Researcher: The target is a bacterial Xaa-Pro dipeptidase.

Target sequence: MAVAERLRKLRQRLLEKDLDGVIITQPDSCRYISGFTGSGGTILVSQSAAVLVTDFIYSEQAKHEAPSFHITVAANPAQRFSLLLSDQAANRLGFEPNILSFSDYQRLAEEAGKVQSAVVPAEGLVESIRCVKEAEELALIQKAAGLADSAVRYIMAEIRPGMTEKQAAWEIEKYLRERNSEAVPFEIIVASGPNAALPHARPTERPISTSEPIIIDLGARVDGYCSDISRTLCLGRQDDTFRRIYDIVLQAQLTAVGNIEAGMTGAQADSLARAVIQNAGYGEEFGHGLGHGLGLAVHEEPRIGPNSTAVIAEDMVFTVEPGIYVSGWGGVRIEDTVLMEKGKARTLTTATRSASL

Starting minibinder: MTDEELREKYKELLRQYLAALQRKRDEGEDNAEEIEILAIEAMAAARDLKDKELSKELKETAFKAFDLAMENVDEGIRRVREELGV

Modelled complex:
Amino acid sequence: MAVAERLRKLRQRLLEKDLDGVIITQPDSCRYISGFTGSGGTILVSQSAAVLVTDFIYSEQAKHEAPSFHITVAANPAQRFSLLLSDQAANRLGFEPNILSFSDYQRLAEEAGKVQSAVVPAEGLVESIRCVKEAEELALIQKAAGLADSAVRYIMAEIRPGMTEKQAAWEIEKYLRERNSEAVPFEIIVASGPNAALPHARPTERPISTSEPIIIDLGARVDGYCSDISRTLCLGRQDDTFRRIYDIVLQAQLTAVGNIEAGMTGAQADSLARAVIQNAGYGEEFGHGLGHGLGLAVHEEPRIGPNSTAVIAEDMVFTVEPGIYVSGWGGVRIEDTVLMEKGKARTLTTATRSASL
Amino acid sequence: MTDEELREKYKELLRQYLAALQRKRDEGEDNAEEIEILAIEAMAAARDLKDKELSKELKETAFKAFDLAMENVDEGIRRVREELGV
């Protein structure tokens, strides 16, 4: 049912774009359209065809997982495009210019020329369909969000002074894997004290101390679908600087979650949180966008940030993650995964936003 | 704190947790964050026990009771009462 509806939507988009077919190479889009969970698949979809080329190792898996697709096995990767284009009378074929390597594009163009097909860049075609979630996708994202919440509660209870950032990150990853998360969708962040000033700090051997900010950023993966949550903790006493910055970020996050509406652009949504932080005097310390879409990928459409023209719509799922990062001191980030439902944002992640117990 | 003191702290947190669950059930109180914080505090008290087998058991109990309560508050109450012996 899901694959058939996704193919119908893709085929409608092909007509709108004046394309006879599309070559899909982005792995998450291959999975989305076909149901094939393996790596290395390449797909052709036209009005009359749905073909998946893979290698010998995946051939039986592809037949099982993608019954709506004609499965073909390439003896080597160089043959995949000639196999995809076999018996095709397609005049204009889309390809993914942001995914396909230049050398693979040259191979595709050569093979298309042999059958008098033109290859046309068609960036973001499947991704524009993926960004509006189906009920089955939402159920999986909700499960991943619940597991991420559980991991946050776990680490809030386990973290103590003297643990290193790496030890805390491992405890989180172990917890998630023991609770049936697939491999985590991104490297877990535990960034303490001055390291919290680095929005994407990798965990180090730095021991966590009292009275410093600790940014924790984690996600789970359930049947391919991702969640994403950040919380900032402080063990022991919270000084005036920490309380001030924390309260500004919390206010920004709650303002954005409470006021994002369907029909806003990503820039309009971003401005809700950014205005709070700017008015508090920390505009220069909030140097990233407010959020990003997620689903099979942890980063996908829509982008929620300055200058984003993406229109936020019903059933989109994205993060709301304002932060303030002060060089030499640390930082605060508070992030939830939200769903657009009945024109409003609803948080799918619900772990407490309290910095301490 | 000694393990005896931590066990008593854990029990006191569970009593507060039970009371919060009962207000949620009986009065419809919107207190999910209070319940969550009490569960985390109970797990933290259990974490600090020197008896590591008991520590693991009590952490799992607190966490499971919270998960049950989020699905069905009556099941959360039942589990906490069982732990407290009430």
């Amino acid at each position: 049912m899901a694959v058939a509806e996704r193919l119908r939507k893709l085929r409608q988009r092909l007509l709108e774009k004046d394309l006879d077919g599309v070559i899909i190479t982005q792995p998450d889009s291959c999975r989305y359209i076909s149901g094939f969970t393996g790596s290395g698949g390449t797909i052709l979809v036209s009005q009359s065809a749905a073909v998946l080329v893979t290698d010998f190792i995946y051939s039986e898996q592809a037949k099982h997982e993608a019954p709506s697709f004609h499965i073909t096995v390439a003896a080597n990767p160089a043959q995949r495009f000639s196999l995809l284009l076999s018996d095709q009378a397609a005049n204009r074929l889309g390809f993914e210019p942001n995914i396909l390597s230049f050398s693979d594009y040259q191979r595709l163009a050569e093979e298309a020329g042999k059958v008098q097909s033109a290859v046309v860049p068609a960036e973001g075609l499947v991704e524009s369909i993926r960004c509006v979630k189906e009920a089955e996708e939402l159920a999986l994202i909700q499960k991943a969000a619940g597991l991420a919440d559980s991991a946050v509660r776990y680490i809030m209870a386990e973290i103590r002074p003297g643990m290193t950032e790496k030890q805390a990150a491992w405890e989180i990853e172990k917890y998630l894997r023991e609770r049936n998360s697939e491999a985590v969708p991104f490297e877990i962040i535990v960034a303490s004290g001055p390291n919290a000033a680095l929005p994407h700090a990798r965990p180090t051997e730095r021991p966590i101390s009292t009275s410093e900010p600790i940014i924790i950023d984690l996600g789970a993966r359930v049947d391919g679908y991702c969640s994403d949550i950040s919380r900032t903790l402080c063990l022991g006493r919270q000084d005036d600087t920490f309380r001030r910055i924390y309260d500004i970020v919390l206010q920004a996050q709650l303002t954005a979650v409470g006021n994002i509406e369907a029909g806003m652009t990503g820039a309009q949504a971003d401005s809700l949180a950014r205005a709070v932080i700017q008015n508090a005097g920390y505009g220069e310390e909030f140097g990233h966008g407010l959020g990003h879409g997620l689903g099979l990928a942890v980063h996908e459409e829509p982008r929620i940030g300055p200058n984003s023209t993406a229109v936020i719509a019903e059933d989109m799922v994205f993060t709301v993650e304002p932060g303030i990062y002060v060089s030499g001191w640390g930082g605060v980030r508070i992030e939830d995964t939200v769903l657009m439902e009945k024109g409003k944002a609803r948080t799918l992640t619900t772990a407490t936003r309290s910095a301490s117990l | 704190m000694t393990d005896e003191e931590l066990r008593e702290k854990y029990k006191e947190l569970l009593r507060q947790y039970l009371a919060a669950l009962q207000r949620k059930r009986d009065e419809g109180e919107d207190n999910a964050e209070e319940i969550e914080i009490l569960a985390i505090e109970a797990m933290a008290a259990a974490r600090d026990l020197k008896d590591k087998e008991l520590s693991k058991e009590l952490k799992e109990t607190a966490f499971k009771a919270f998960d049950l309560a989020m699905e069905n508050v009556d099941e959360g109450i039942r589990r906490v009462r069982e732990e407290l012996g009430v």

Modeller: All structures and binding effects discussed here are computed predictions, not experimental results.

Researcher: The first step puts leucine in place of Glu41 and histidine in place of Arg47, both in the binder's second helix. What happens?

Modeller: The modelled interface deteriorates sharply, and no reliable binding pose emerges. In the starting design, our template, Glu41 rests against target Leu357. Arg47 hydrogen-bonds to the backbone of target Ala157 and Ile159 and lies along Glu158 and Arg160. Histidine may be too short for those bonds, though the two substitutions cannot be separated.

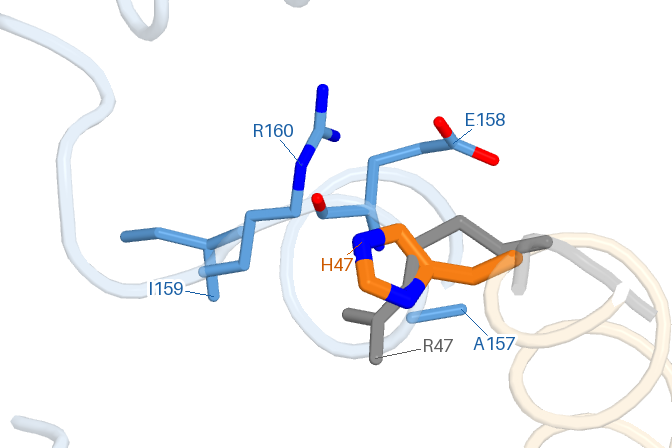
Histidine in place of Arg47, overlaid on the template's pose near target Ala157 to Arg160, with the old side chain gray, the new one orange and target residues blue. Each close-up shows one of several predicted models, with close polar atoms joined by dashes; the discussion ignores those that don't recur across predictions.

Researcher: What about phenylalanine in place of Glu60, tryptophan in place of Phe63 and tyrosine in place of Phe66, in the third helix?

Modeller: This scores far below the template, with no dependable pose. Glu60 forms a salt bridge with target Arg179, which phenylalanine cannot do. Phe63 sits against target Ser150, Tyr175 and Arg179, and Phe66 against Arg153, so larger side chains might also crowd that surface.

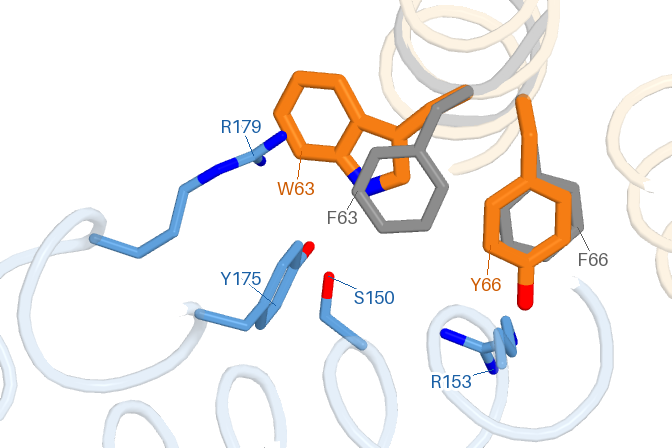
Tryptophan in place of Phe63 and tyrosine in place of Phe66, overlaid on the template's pose near target Ser150, Arg153, Tyr175 and Arg179.

Researcher: And asparagine in place of Leu6, in the first helix, with tyrosine in place of Phe63?

Modeller: The modelled interface improves, and this becomes the template. Neither residue at position 6 makes lasting contact with the target. Tyr63 keeps the contact with target Ser150, gives up Tyr175 and Arg179, and now both leans on and hydrogen-bonds to Arg153. Its hydroxyl plausibly suits this polar patch, although Asn6 could contribute indirectly.

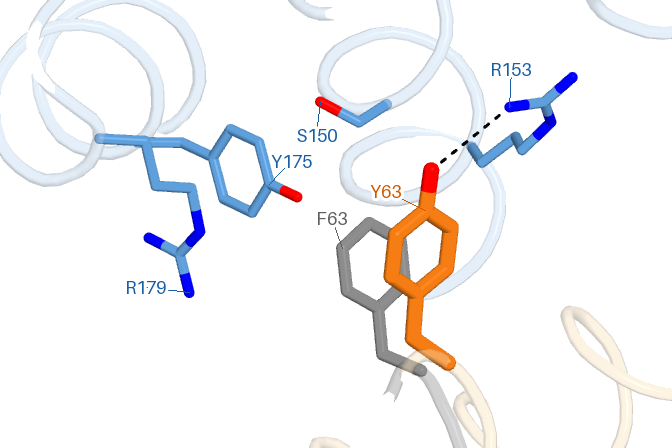
Tyrosine in place of Phe63, with target Ser150, Arg153, Tyr175 and Arg179.

Researcher: How does the second helix take aspartate in place of Glu33 and serine in place of Glu36?

Modeller: The pair is predicted to be strongly deleterious, leaving the binder's placement uncertain. Glu33 touches and hydrogen-bonds to target Thr352. Glu36 does more: it forms a salt bridge with target Arg153, hydrogen-bonds to the Thr352 backbone, and nestles against both residues and Ala351. Serine probably lacks the reach and charge to link that helix and loop of the target.

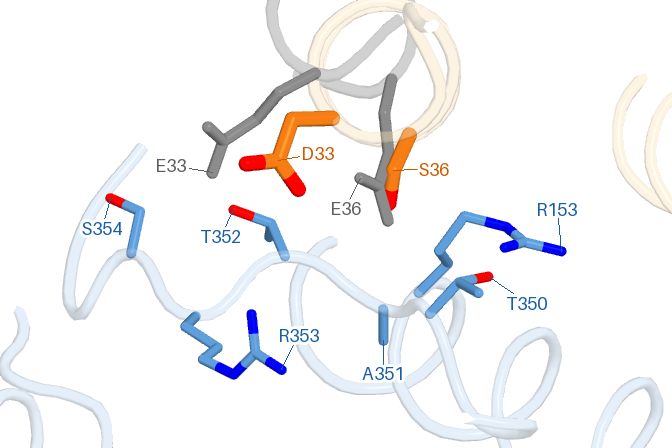
Serine in place of Glu36 and aspartate in place of Glu33, with target Arg153 and Thr350 to Ser354.

Researcher: Next is aspartate in place of Glu36, with leucine in place of Arg47.

Modeller: That scores far below the template and yields no trustworthy pose. Aspartate keeps the charge but is one carbon shorter, perhaps too short to span target Arg153 and Thr352. Leucine's side chain cannot donate the hydrogen bonds that Arg47 makes in this template to the backbone of target Ala157, Glu158 and Ile159. Either loss could be responsible.

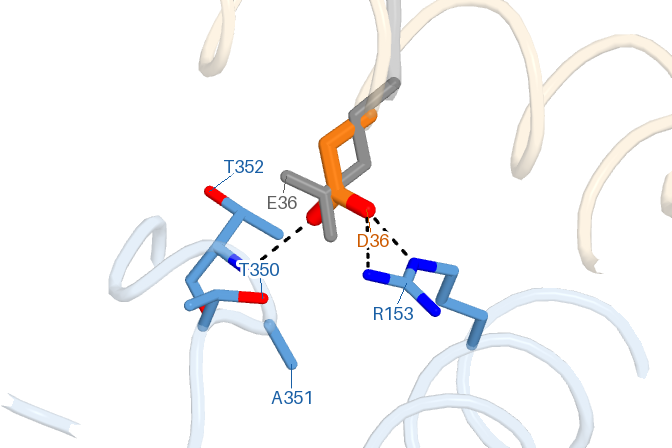
Aspartate in place of Glu36, with target Arg153, Thr350, Ala351 and Thr352.

Researcher: What of serine in place of Glu36 alongside glutamate in place of Asp48?

Modeller: Again the modelled interface deteriorates greatly, without a settled pose. Asp48, in the second helix, forms a salt bridge with target Arg160, and glutamate at least preserves that charge. Serine at position 36 is common to this step and the fourth, making it the likelier cause.

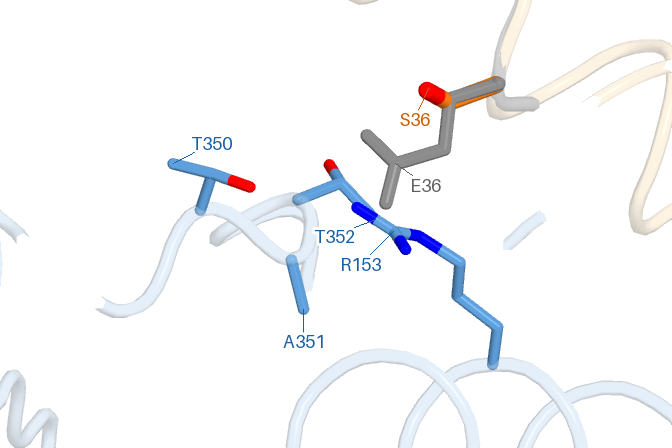
Serine in place of Glu36, overlaid on the template's pose near target Arg153 and Thr350 to Thr352.

Researcher: Now take aspartate in place of Glu33, glutamine in place of Glu41 and glutamine in place of Tyr63.

Modeller: The combination is predicted to be beneficial and is carried forward as the template. Gln63 still lies against target Ser150 and Arg153, but now hydrogen-bonds to Ser150's side chain and backbone, to Arg153 and to Tyr175. An amide both donates and accepts hydrogen bonds, which seems to suit this polar cluster.

Asp33 loses steady contact with target Thr352, and Gln41 only grazes Leu357, so the old contacts there appear dispensable. Elsewhere, binder Ile37 gains contact with Thr352 and binder Asp67 forms a salt bridge with Arg153, while Arg47 loses its bond to the Glu158 backbone. Gln63 is an attractive explanation, but no variant isolates it.

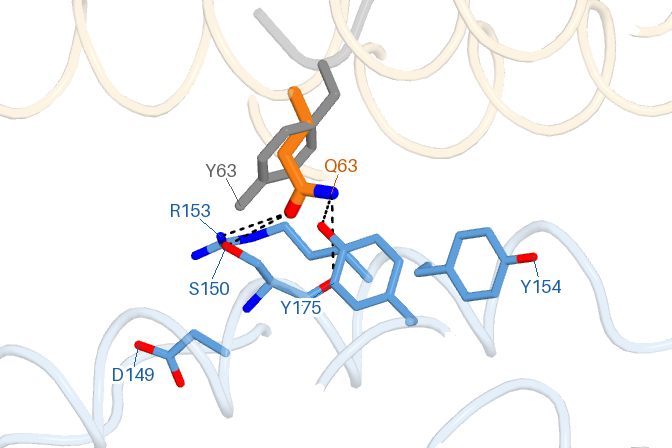
Glutamine in place of Tyr63, with target Asp149, Ser150, Arg153, Tyr154 and Tyr175.

Researcher: How do tyrosine in place of Met43, in the second helix, and asparagine in place of Glu60 fare?

Modeller: They score far below the template. Tyr43 retains methionine's contacts with target Tyr154 and Ala157 and even adds a hydrogen bond to Glu158. However, the neutral Asn60 loses the salt bridge with target Arg179. Binder Ile37, Ala44 and Gln63 also stop packing against target Leu357, Ala157 and Ser150, respectively. The bulky ring may be displacing the binder, so a new hydrogen bond need not mean a better fit.

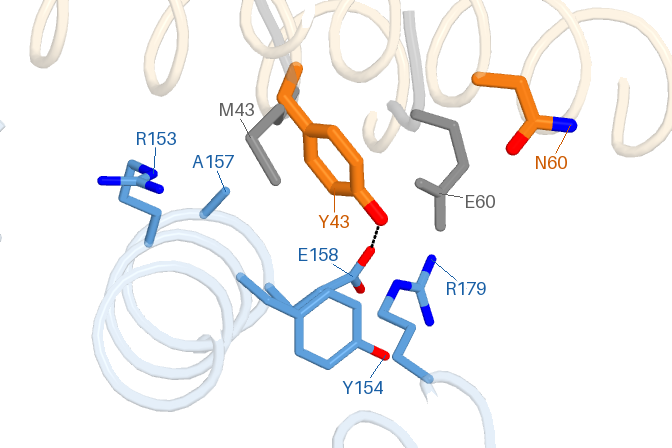
Tyrosine in place of Met43 and asparagine in place of Glu60, with target Tyr154, Ala157, Glu158 and Arg179.

Researcher: Consider serine in place of Glu36, lysine in place of Leu54 and methionine in place of Gln63.

Modeller: A large deterioration of the modelled interface follows. Ser36 touches only target Thr352, and Met63 trades the whole hydrogen-bond network for contact with Tyr175. Position 54, in the third helix, has no steady target contact either way. Binder Met43 shifts from target Tyr154 to Arg153, while Ile37 leaves Leu357 and Phe66 leaves Arg153. Since Ser36 also appears in two earlier losing designs, methionine's own cost is unclear.

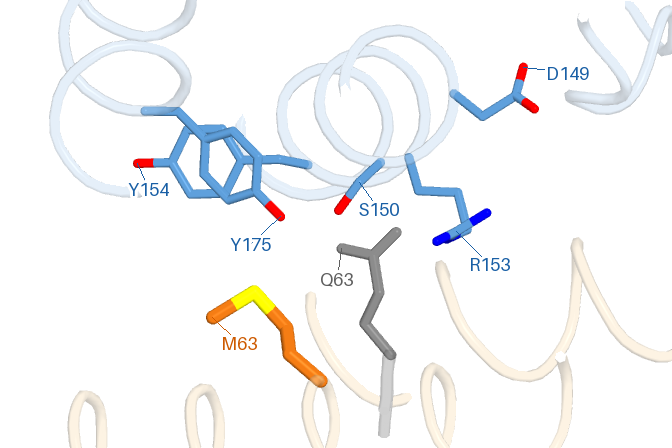
Methionine in place of Gln63, with target Ser150, Arg153 and Tyr175.

Researcher: And leucine in place of Ile40, in the second helix, with arginine in place of Glu60?

Modeller: Together they are predicted to be highly deleterious. Ile40 fits among target Arg153, Met156, Ala157 and Leu357, and the differently branched leucine misses Ala157. Arg60 loses the salt bridge and presumably repels target Arg179. Binder Met43 also loses target Tyr154, Ala44 loses Ala157, and Asp48 loses its bridge to Arg160. Shape, charge or both may be at work.

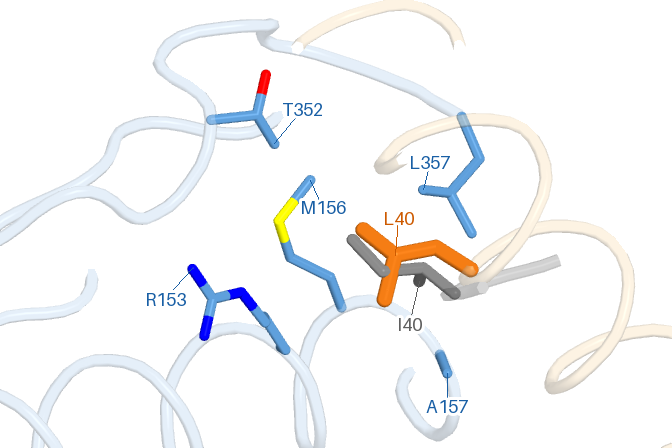
Leucine in place of Ile40, with target Arg153, Met156, Ala157, Thr352 and Leu357.

Researcher: What follows from lysine in place of Glu36, leucine in place of Ile37 and asparagine in place of Asp67?

Modeller: The design scores far below the template, and its pose is unresolved. Glu36 and the third helix's Asp67 both form salt bridges with target Arg153. Reversing one charge and removing the other probably leaves that arginine facing repulsion. Any effect on Ile37's packing against target Thr352 and Leu357 cannot be told apart from this.

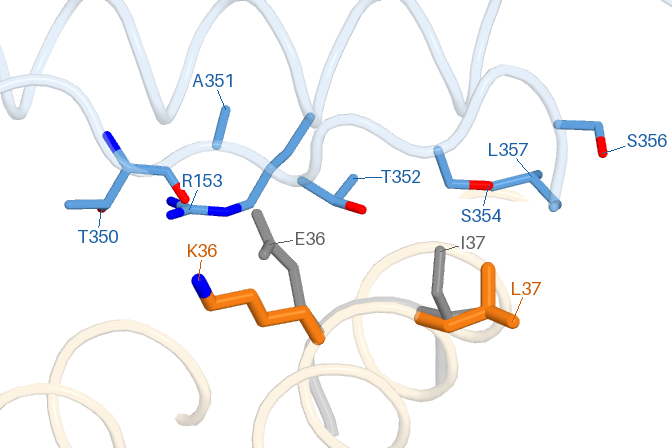
Lysine in place of Glu36 and leucine in place of Ile37, overlaid on the template's pose near target Arg153, Thr352 and Leu357.

Researcher: How about serine in place of Ala44, tyrosine in place of Arg47 and threonine in place of Asp67?

Modeller: The modelled interface deteriorates severely, with no credible pose. Serine brings a hydroxyl to the small nonpolar contact between the second helix's Ala44 and target Ala157. Tyrosine is unlikely to reproduce Arg47's bond to the Ala157 backbone, and threonine lacks the charge to pair with target Arg153. Each could contribute.

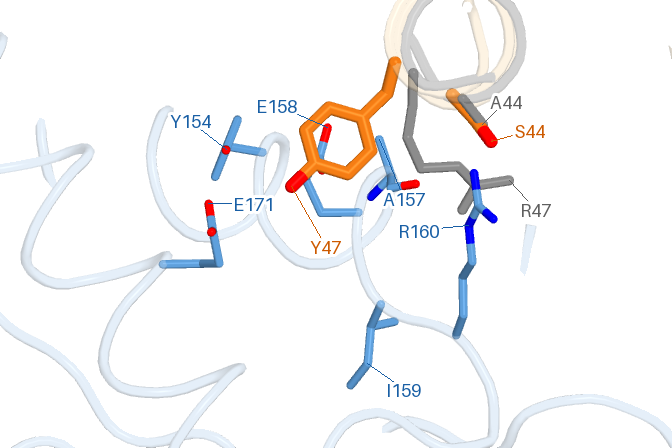
Tyrosine in place of Arg47 and serine in place of Ala44, overlaid on the template's pose near target Ala157 to Arg160.

Researcher: Then there is glutamate in place of Gln41, serine in place of Asp48 and aspartate in place of Glu60.

Modeller: These are predicted to be very deleterious, and the binder finds no clear position. Glu41, which contacts target Leu357 in earlier templates, seems the least likely cause. Ser48 cannot form the salt bridge with target Arg160, and the shorter Asp60 may not reach Arg179.

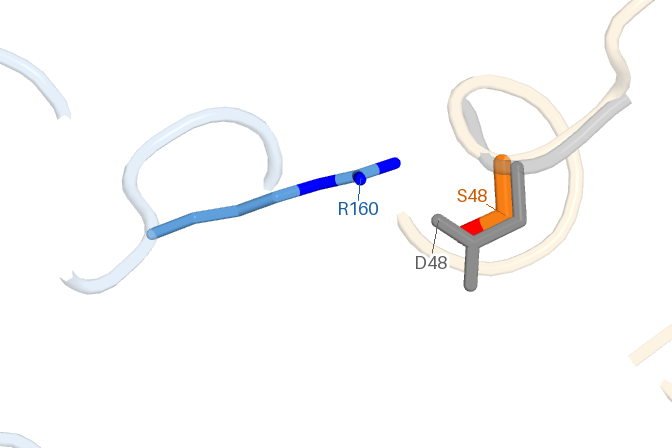
Serine in place of Asp48, overlaid on the template's pose beside target Arg160.

Researcher: What about glutamine in place of Glu36 and tyrosine in place of Phe66?

Modeller: This scores far below the template. Gln36 keeps glutamate's packing and its bond to the target's Thr352 backbone, and adds one to the Thr350 backbone, but the salt bridge with Arg153 becomes a neutral hydrogen bond. Tyr66 lies against Arg153 as phenylalanine does, while binder Gln63 loses its packing on Arg153 and its bond to the Ser150 side chain. This suggests that position 36 needs charge as well as length, although Tyr66 may share the cost.

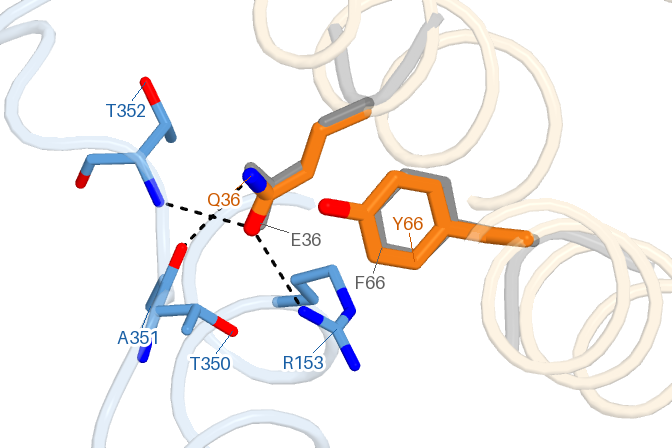
Glutamine in place of Glu36 and tyrosine in place of Phe66, with target Arg153 and Thr350 to Thr352.

Researcher: Which design is best overall?

Modeller: The one from the seventh step, carrying Asn6, Asp33, Gln41 and Gln63. It scores far above the starting design, and its interface is predicted with confidence.

Final sequence: MTDEENREKYKELLRQYLAALQRKRDEGEDNADEIEILAIQAMAAARDLKDKELSKELKETAQKAFDLAMENVDEGIRRVREELGV

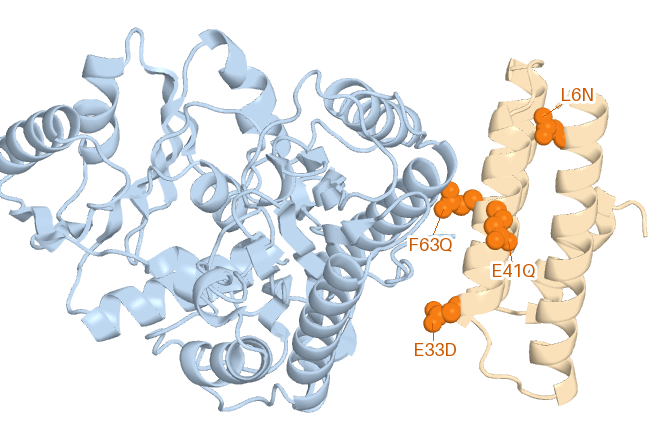
The final complex, with the target pale blue, the binder pale orange and side chains that differ from the start as orange spheres.

Researcher: What does this target want from a binder?

Modeller: The predictions favor acidic partners for its arginines: binder Glu36 and Asp67 for Arg153, Asp48 for Arg160, and Glu60 for Arg179. Binder Lys59 pairs with target Glu158, though it is never varied. Position 63 does best with glutamine, bonding to target Ser150, Arg153 and Tyr175, and position 47 with arginine, reaching the Ala157 backbone.

They also favor close nonpolar packing by binder Ile37, Ile40, Met43 and Ala44 across target Tyr154, Met156, Ala157 and Leu357, with Phe66 against Arg153. Positions 33 and 41 appear more forgiving.

Because the substitutions come in groups, the warnings are inferences. The predictions argue against shortening, neutralizing or reversing the charge of Glu36 or Glu60, replacing Arg47, removing the charge of Asp48 or Asp67, and reshaping or enlarging the packed side chains.